The target is an acyl-CoA thioesterase 2 C-terminal domain-containing protein from an unclassified Mycobacterium, possibly a single domain of it: MPHTARAVPPDAFDIRFYDERVDGVFTRRLWFRSLYALPDDPIVHECVLSFISDLYFFEPIVAQHGFRGNDRRIRFATTDHAMWFHHIPRTDEWLVLESSSPVAGGGRGLVTGEIRTLDGRAVATVVQEVAVRMAPAPSR

The starting design is a minibinder of 65 residues: MKEKKKYKFKLGGEERELELTEEQAKLVMTIHSYFEKKGIIRLSKRHKEFLSKLVKAIEEDIKKQ

Predicted structure:
């Protein structure tokens, strides 16, 4: 089911989630674009992709492996984030980051994703490792 | 409507120039601040250096106003 998430900052981006589970595999599709034109500088657009790709990227770990993402005792900390840029994007056009979590264990999870244009051209590949911890129960 | 400012900065000894509207400059500063708080592992060295130098140029212009 598609749903809308608030961008950070919300006046600069339109970011939407479409989450799907098929045959036990959770896949998140994050649709995004900037709401105004950005300069014609490839590095600016790559910085935007790095920023967007770090937002909401851990949720497939939670959904795939049985963690409850809104439990306030669960803490997530990115331990590694890697990107490969294949083509220079236009981030003022819709892009899709499709992500899933192939593995979790030992207090860590991995999420992998591909960023594509609407017509399917590969823009970037993203991989992130996340530590998943339980915070101690508060006193009283 | 033509309220772009030019920002000049150096990367690896090369002069660079970028024209940004106020909205674009604020976005660049926001993205830079986000990564400064989240740590270095999320952003490559060349992207971090770019943002750092561009943001410094933007901040210097604000101080001159």
């Amino acid at each position: 089911m598609p749903h809308t998430a608030r961008a950070v900052p919300p006046d600069a981006f339109d970011i939407r989630f479409y989450d799907e589970r098929v045959d036990g595999v959770f896949t998140r599709r994050l649709w995004f674009r900037s709401l105004y034109a950005l300069p014609d500088d490839p590095i600016v657009h790559e910085c935007v992709l790095s920023f967007i790709s770090d937002l909401y990227f851990f949720e497939p770990i939670v959904a795939q492996h049985g963690f409850r993402g809104n439990d306030r005792r669960i803490r997530f900390a990115t331990t590694d984030h890697a990107m490969w840029f294949h083509h220079i994007p236009r981030t003022d056009e819709w892009l899709v980051l499709e992500s899933s979590s192939p593995v979790a264990g030992g207090g860590r999870g991995l999420v992998t994703g591909e960023i594509r244009t609407l017509d399917g051209r590969a823009v970037a590949t993203v991989v992130q490792e996340v530590a998943v911890r339980m915070a101690p129960a508060p006193s009283r | 409507m033509k309220e772009k400012k030019k920002y000049k900065f150096k990367l690896g000894g090369e002069e660079r120039e970028l024209e940004l509207t106020e909205e674009q400059a604020k976005l660049v500063m926001t993205i830079h601040s986000y990564f400064e708080k989240k740590g270095i592992i999320r952003l490559s060295k060349r992207h971090k250096e770019f943002l750092s130098k561009l943001v410094k140029a933007i901040e210097e212009d604000i101080k001159k106003q």

The site centers on a target helix that runs from Ile43 to Asp54. On one side lies a loop bearing Tyr36, Pro39 and Asp41, and on the other a strand that includes Thr78 and Thr79. The binder lays its first helix across this surface, with Leu27, Ile31, Tyr34 and Phe35 facing the target. Its second strand, second helix and the loop between the helices supply further contacts.

All structures and binding effects described here come from computation, and none has been measured. Each step makes one or two swaps in the template, the best design so far, and is compared with it.

## Step 1: K37R

The predicted effect of K37R is negative. Position 37 lies in the binder's first helix, where neither lysine nor arginine holds a steady contact with the target. The neighboring binder Lys38 gains a salt bridge to target Asp54, so the contacts offer no explanation for the decline. The template keeps Lys37.

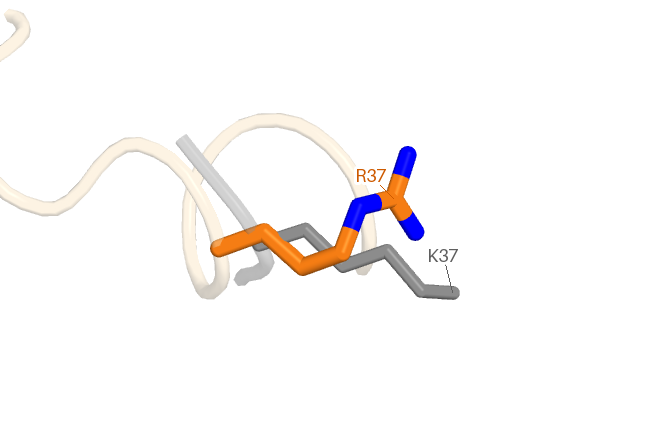
K37R, with no target residue near enough to draw; in the close-ups, the old side chain is gray, the new one orange and target residues blue. The close-ups each come from a single predicted structure, whose polar contacts are dashed; the discussion ignores those that don't recur across predictions.

## Step 2: L27M

With L27M, predicted binding is sharply reduced. Leu27, in the binder's first helix, rests against the target's aromatic Phe13 and Tyr36. Methionine keeps Phe13 but trades Tyr36 for target Leu38. Both side chains are hydrophobic, which suggests that shape matters here: compact, branched leucine may fit the rings better than a longer, more flexible chain. Leu27 stays.

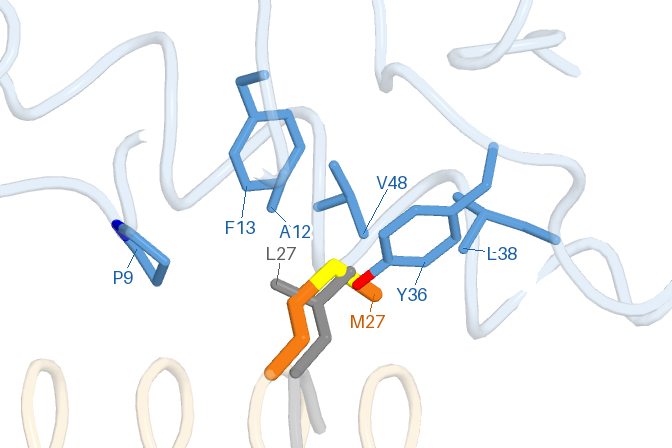
L27M among target Phe13, Tyr36, Leu38 and their neighbors.

## Step 3: Q24V

The Q24V variant is expected to be a stronger binder. Gln24, in the first helix, touches target Tyr36 and Pro39 and forms a hydrogen bond to the backbone of Ala37. Valine gives up that bond and sits against target Tyr36 and Leu38, so a small nonpolar side chain appears to suit this patch.

The changes extend well beyond the swap. Binder Lys38 gains a salt bridge to target Asp54, and binder Ile40 gains contact with target Thr79 and a backbone hydrogen bond to His81. Meanwhile, binder Glu23 loses its backbone bond to target Tyr36, and binder Tyr34 leaves target Leu55. Part of the benefit may therefore come from a shift in how the binder sits. This variant becomes the template.

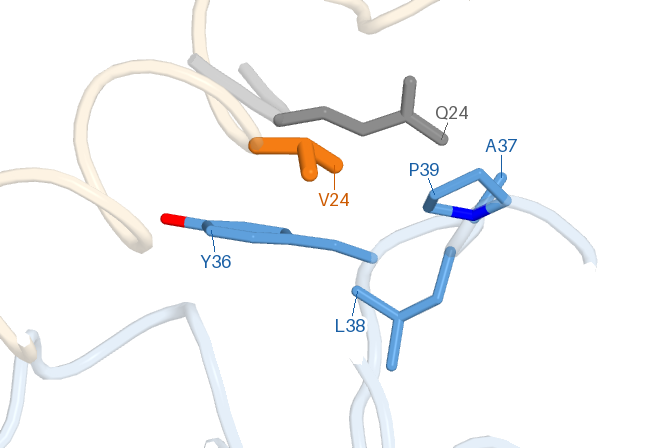
Q24V beside target Tyr36, Ala37, Leu38 and Pro39.

## Step 4: K38R and H47P

Together, K38R and H47P give a design that is far inferior by the score. Arg38, in the first helix, preserves the salt bridge to target Asp54, touches Thr4 and adds a hydrogen bond to Thr78. In the second helix, His47 lies against target Ile43, Glu46 and Cys47 and hydrogen-bonds to Glu46, whereas proline only touches Glu46. Proline is the likelier cause, although this pair cannot separate the two effects. Neither swap is kept.

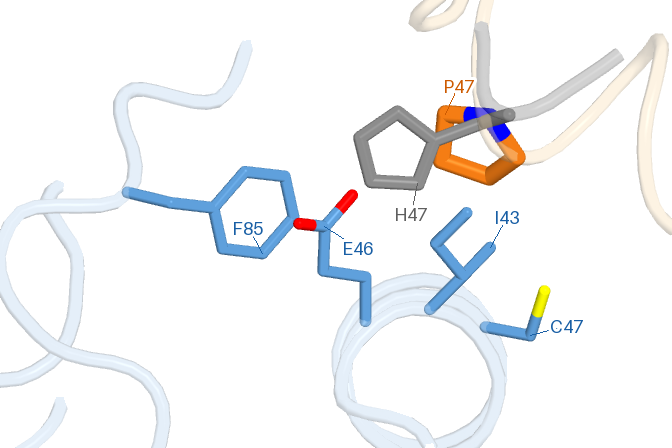
H47P facing target Ile43, Glu46, Cys47 and Phe85.

## Step 5: L20R

L20R has a strongly negative predicted effect. Leu20, in the binder's second strand, covers target Pro39, while arginine finds no steady partner. Binder Leu18 and Val24 take up contact with Pro39, but Val24 loses target Tyr36 and Leu38. A long, charged side chain probably makes a poor cover for the proline ring and unsettles the packing nearby. The template retains Leu20.

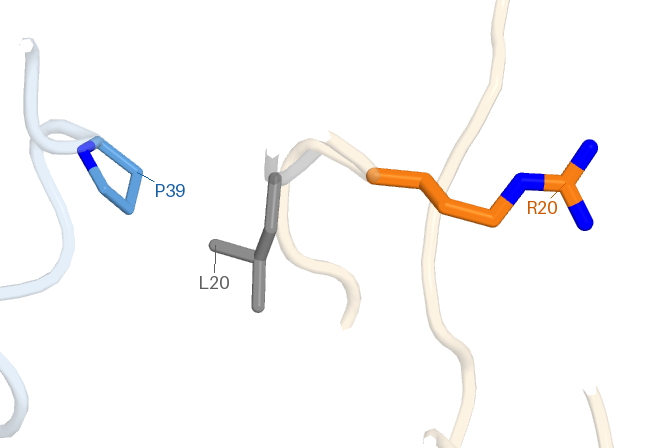
L20R next to target Pro39.

## Step 6: H32L and H47P

The variant carrying H32L and H47P is expected to be a much weaker binder. No reliable bound arrangement emerges, so its contacts cannot be read. In the template, His32 of the first helix has no steady target contact, while His47 meets the target's central helix. Proline is again a suspect, but leucine may contribute, and both swaps are dropped.

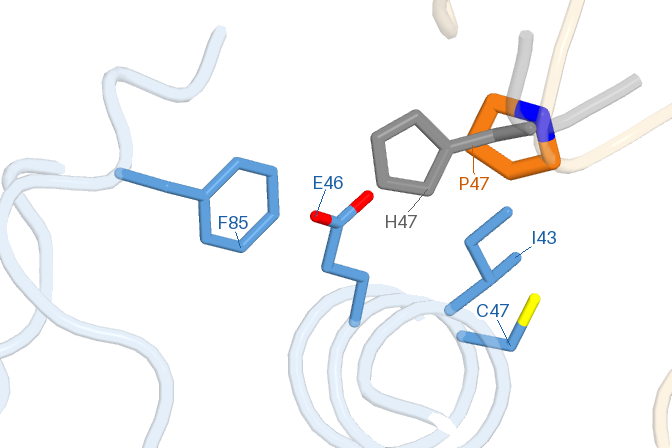
H47P with target Ile43, Glu46, Cys47 and Phe85.

## Step 7: I41L and L43N

Predicted binding is greatly reduced by I41L with L43N. Both lie in the loop between the binder's helices, where Ile41 contacts target Asp54 and His81 and Leu43 just grazes target Ser50. The model cannot place the variant on the target with confidence. Altered branching at 41 or a polar group at 43 could disturb the loop, but neither is tested alone. The template stands.

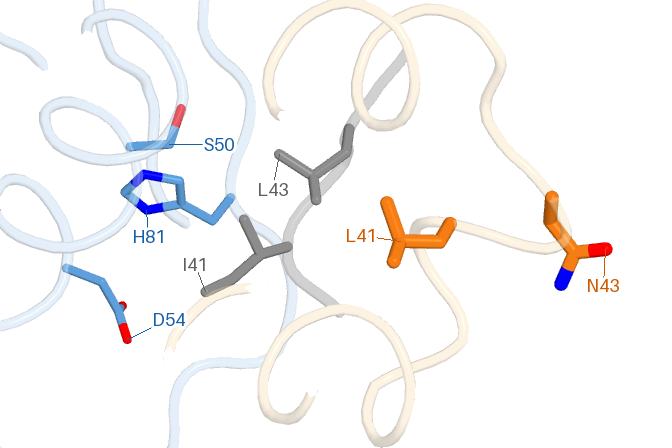
I41L and L43N laid onto the earlier design's pose, near target Ser50, Asp54 and His81.

## Step 8: I40L and H47A

Combining I40L and H47A leaves predicted binding essentially unchanged. Ile40, in the binder's loop, lies against target Thr78 and Thr79 and bonds to His81 through the backbone. Leucine keeps none of this steadily, and binder Arg42 also loses its backbone bond to His81. Ala47 only brushes the target residues that histidine covers.

New contacts may compensate, including a hydrogen bond from binder Ser44 to target Glu46. At least in this pairing, the histidine side chain appears dispensable. With no clear gain, the template stays as it is.

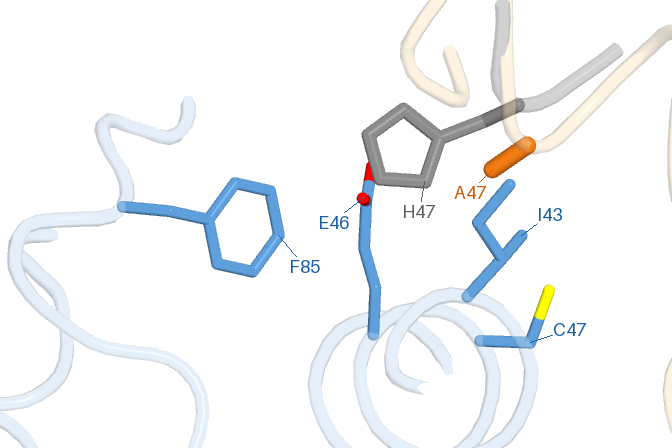
H47A opposite target Ile43, Glu46, Cys47 and Phe85.

## Step 9: E23F and R46E

The predicted effect of E23F with R46E is strongly negative. Glu23, in the first helix, touches target Tyr36. Phenylalanine keeps that contact and reaches target Ala12, but binder Val24 and Leu27 both lose Tyr36, perhaps displaced by the bulky ring. In the second helix, position 46 touches target Ile43 before and after, though the swap brings negative charge near the target's acidic Glu46. Either change could be responsible, and both are discarded.

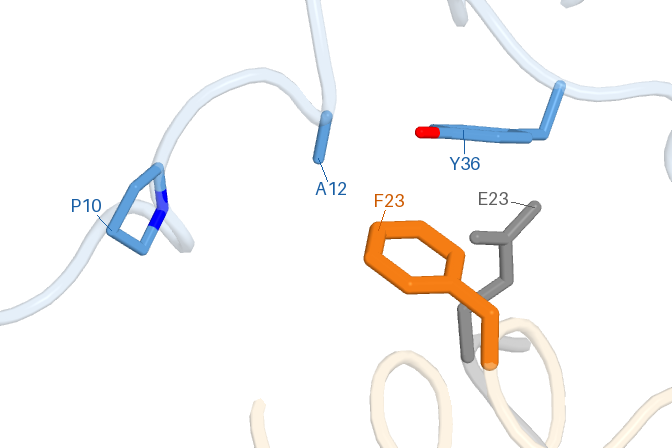
E23F near target Pro10, Ala12 and Tyr36.

## Step 10: E23A and L51Q

E23A with L51Q is far inferior by the score. Ala23 still touches target Tyr36, and Gln51, in the second helix, still touches target Cys47 as leucine does. Farther away, binder Ile40 and Arg42 lose their backbone bonds to target His81. A polar amide may be a poor substitute for leucine against cysteine, though the loss of Glu23 could matter as much. Neither swap carries forward.

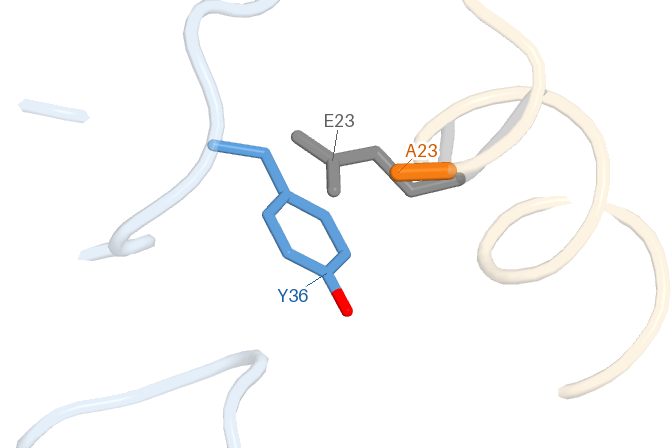
E23A beside target Tyr36.

## Step 11: E23T and V24I

With E23T and V24I, the design is expected to be a much weaker binder. Both positions keep their target partners, Tyr36 for Thr23 and Tyr36 and Leu38 for Ile24. However, binder Leu27 loses target Tyr36, Ile40 loses its bond to target His81, and Ile41 leaves target Asp54. The larger isoleucine may shift the helix, or threonine may destabilize it. Every replacement of Glu23 has fared poorly, but always alongside a second swap. The template is retained.

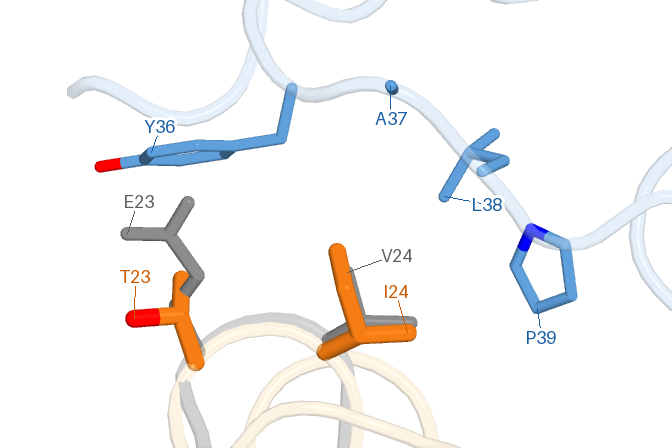
V24I and E23T along target Tyr36, Ala37, Leu38 and Pro39.

## Step 12: K37R and K38R

When K37R and K38R are made together, predicted binding is improved. Arg37 makes only glancing contact with target Thr4. Arg38 keeps lysine's salt bridge to target Asp54 and adds a hydrogen bond to Thr78, while binder Arg42 gains contact with target Asp80.

Arginine's broad guanidinium group can serve two partners at once, which plausibly explains the gain. K37R alone was unfavorable on the starting design, which also points toward position 38. Still, K38R is never tested alone, so the credit belongs to the pair. Both swaps enter the template.

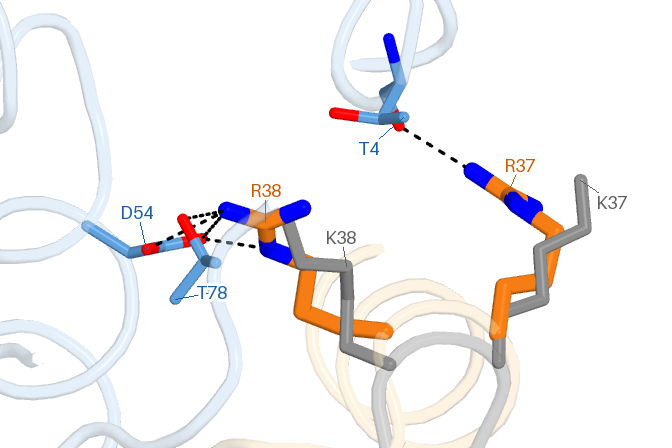
K38R and K37R with target Thr4, Asp54 and Thr78.

## Step 13: H47P

On its own, H47P has a strongly negative predicted effect. Proline again touches only target Glu46, losing the hydrogen bond and the contacts with Ile43 and Cys47. Binder Phe35 also leaves target Cys47, and binder Thr30 leaves target Ala7 and Val8.

This swap alone is thus enough to cause a large decline. Since alanine was tolerated in step 8, the likely problem is proline's backbone, which lacks an amide hydrogen and can distort a helix. His47 remains.

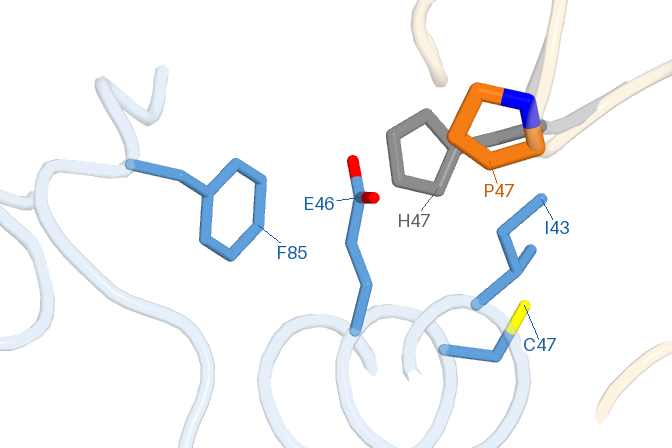
H47P against target Ile43, Glu46, Cys47 and Phe85.

## Step 14: G12D

Predicted binding is about the same after G12D. Position 12 lies in a binder loop, and neither glycine nor aspartate engages the target steadily. The added charge apparently has little to help or hinder there. The template keeps Gly12.

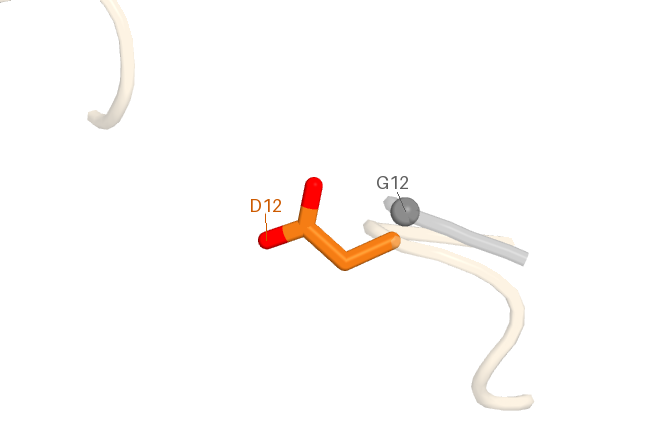
G12D, with no target residue close enough to be drawn.

## Step 15: L11Y

The L11Y variant is inferior by the score. Leu11, in the binder's first strand, has no steady target contact, whereas tyrosine reaches target Ile43. However, binder Thr30 loses target Ala7 and Val8, binder Phe35 loses target Cys47, and binder Glu23 comes close to the like-charged target Asp11. The new contact seems to be bought with a poorer fit elsewhere, and the swap is set aside.

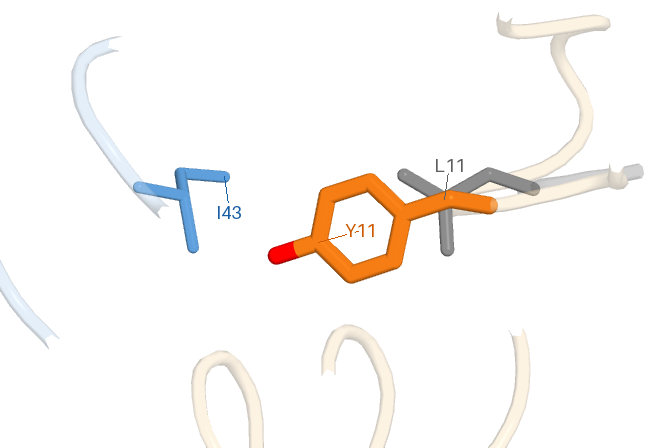
L11Y beside target Ile43.

## Step 16: L27E

L27E is expected to make a much weaker binder. Glutamate keeps target Phe13, touches Ala12 and hydrogen-bonds to target Ser34, but loses Tyr36, as does binder Val24. The hydrogen bond probably cannot repay the cost of placing a charge among nonpolar groups. Methionine also lost Tyr36 and fared poorly, suggesting that this position needs leucine's shape as well as its hydrophobicity. Leu27 is kept.

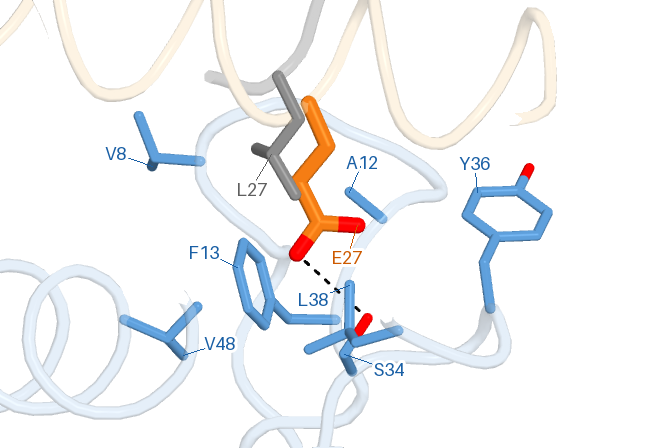
L27E among target Ala12, Phe13, Ser34, Tyr36 and nearby residues.

## Step 17: S44P and H47P

S44P with H47P leaves predicted binding sharply reduced. Ser44 lies in the loop just before the binder's second helix and has no steady target contact. The double proline variant yields no dependable model of the complex. Because H47P is damaging by itself, this says little about position 44. The template is unaltered.

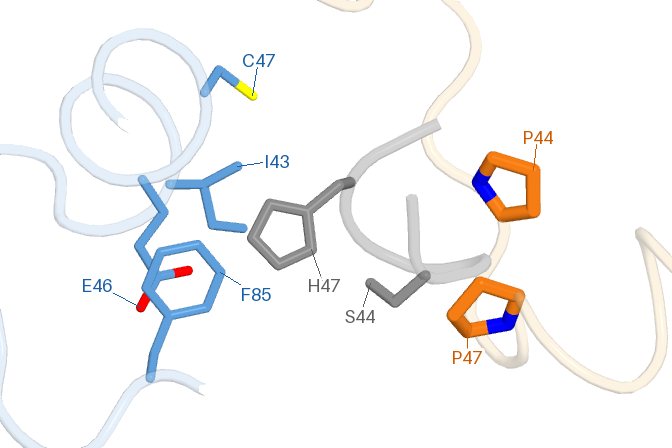
H47P and S44P laid onto the earlier design's pose, with target Ile43, Glu46, Cys47 and Phe85.

## Step 18: M1N and I40L

The predicted effect of M1N with I40L is negative. The binder's first residue makes no steady target contact in either form. Leu40 keeps target Thr78 but loses Thr79 and the backbone bond to His81, and binder Thr30 and Phe35 lose contacts too. Isoleucine's branching close to the backbone may better suit pairing with the target strand. That inference is tentative, since M1N comes with it and I40L was tolerated alongside H47A. Neither swap is adopted.

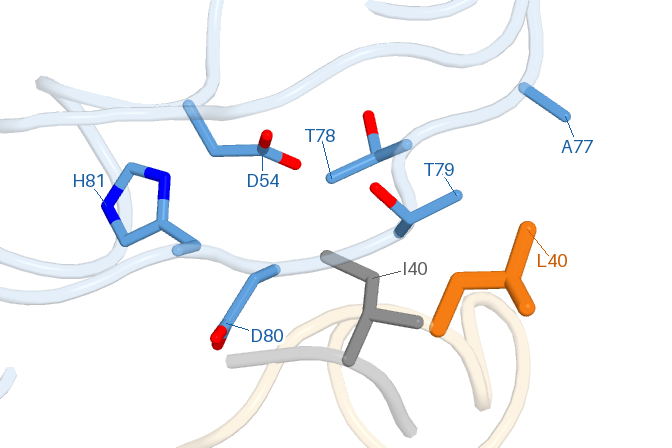
I40L near target Asp54, Thr78, Thr79, Asp80 and His81.

## The resulting design

The best design is the template from step 12, which carries Q24V, K37R and K38R. It is expected to be a stronger binder than the starting design, and its interface is modelled with confidence.

Its sequence is: MKEKKKYKFKLGGEERELELTEEVAKLVMTIHSYFERRGIIRLSKRHKEFLSKLVKAIEEDIKKQ

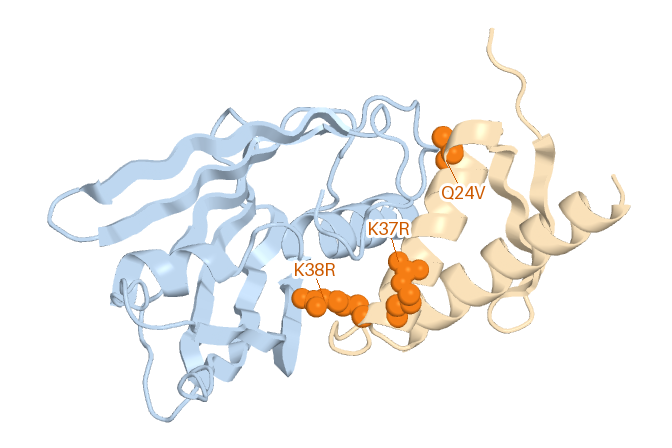
The whole final complex, with the target pale blue, the binder pale orange and the side chains that differ from the start as orange spheres.

## What the predictions favor

The predictions favor closely fitted nonpolar side chains around the target's Phe13 and its loop from Tyr36 to Pro39: leucine at binder positions 20 and 27, and valine at 24. Binder Ile31, Tyr34, Phe35 and Phe50 cover the central target helix, although no swap tests them, and Leu51 rests on target Cys47.

The polar side of the site calls for arginine at binder position 38, linking target Asp54 and Thr78, which is favored together with Arg37. Binder Ile40 and Arg42 form backbone bonds to target His81, and Arg42 adds a salt bridge to target Asp80. This loop, including Ile41 and Leu43, is best preserved, as are binder Glu23 and Arg46, though the evidence comes only from paired swaps.

The changes to avoid are proline at binder position 47, arginine at 20, methionine or glutamate at 27, and tyrosine at 11. An added contact is favorable in these models only when the rest of the interface still fits.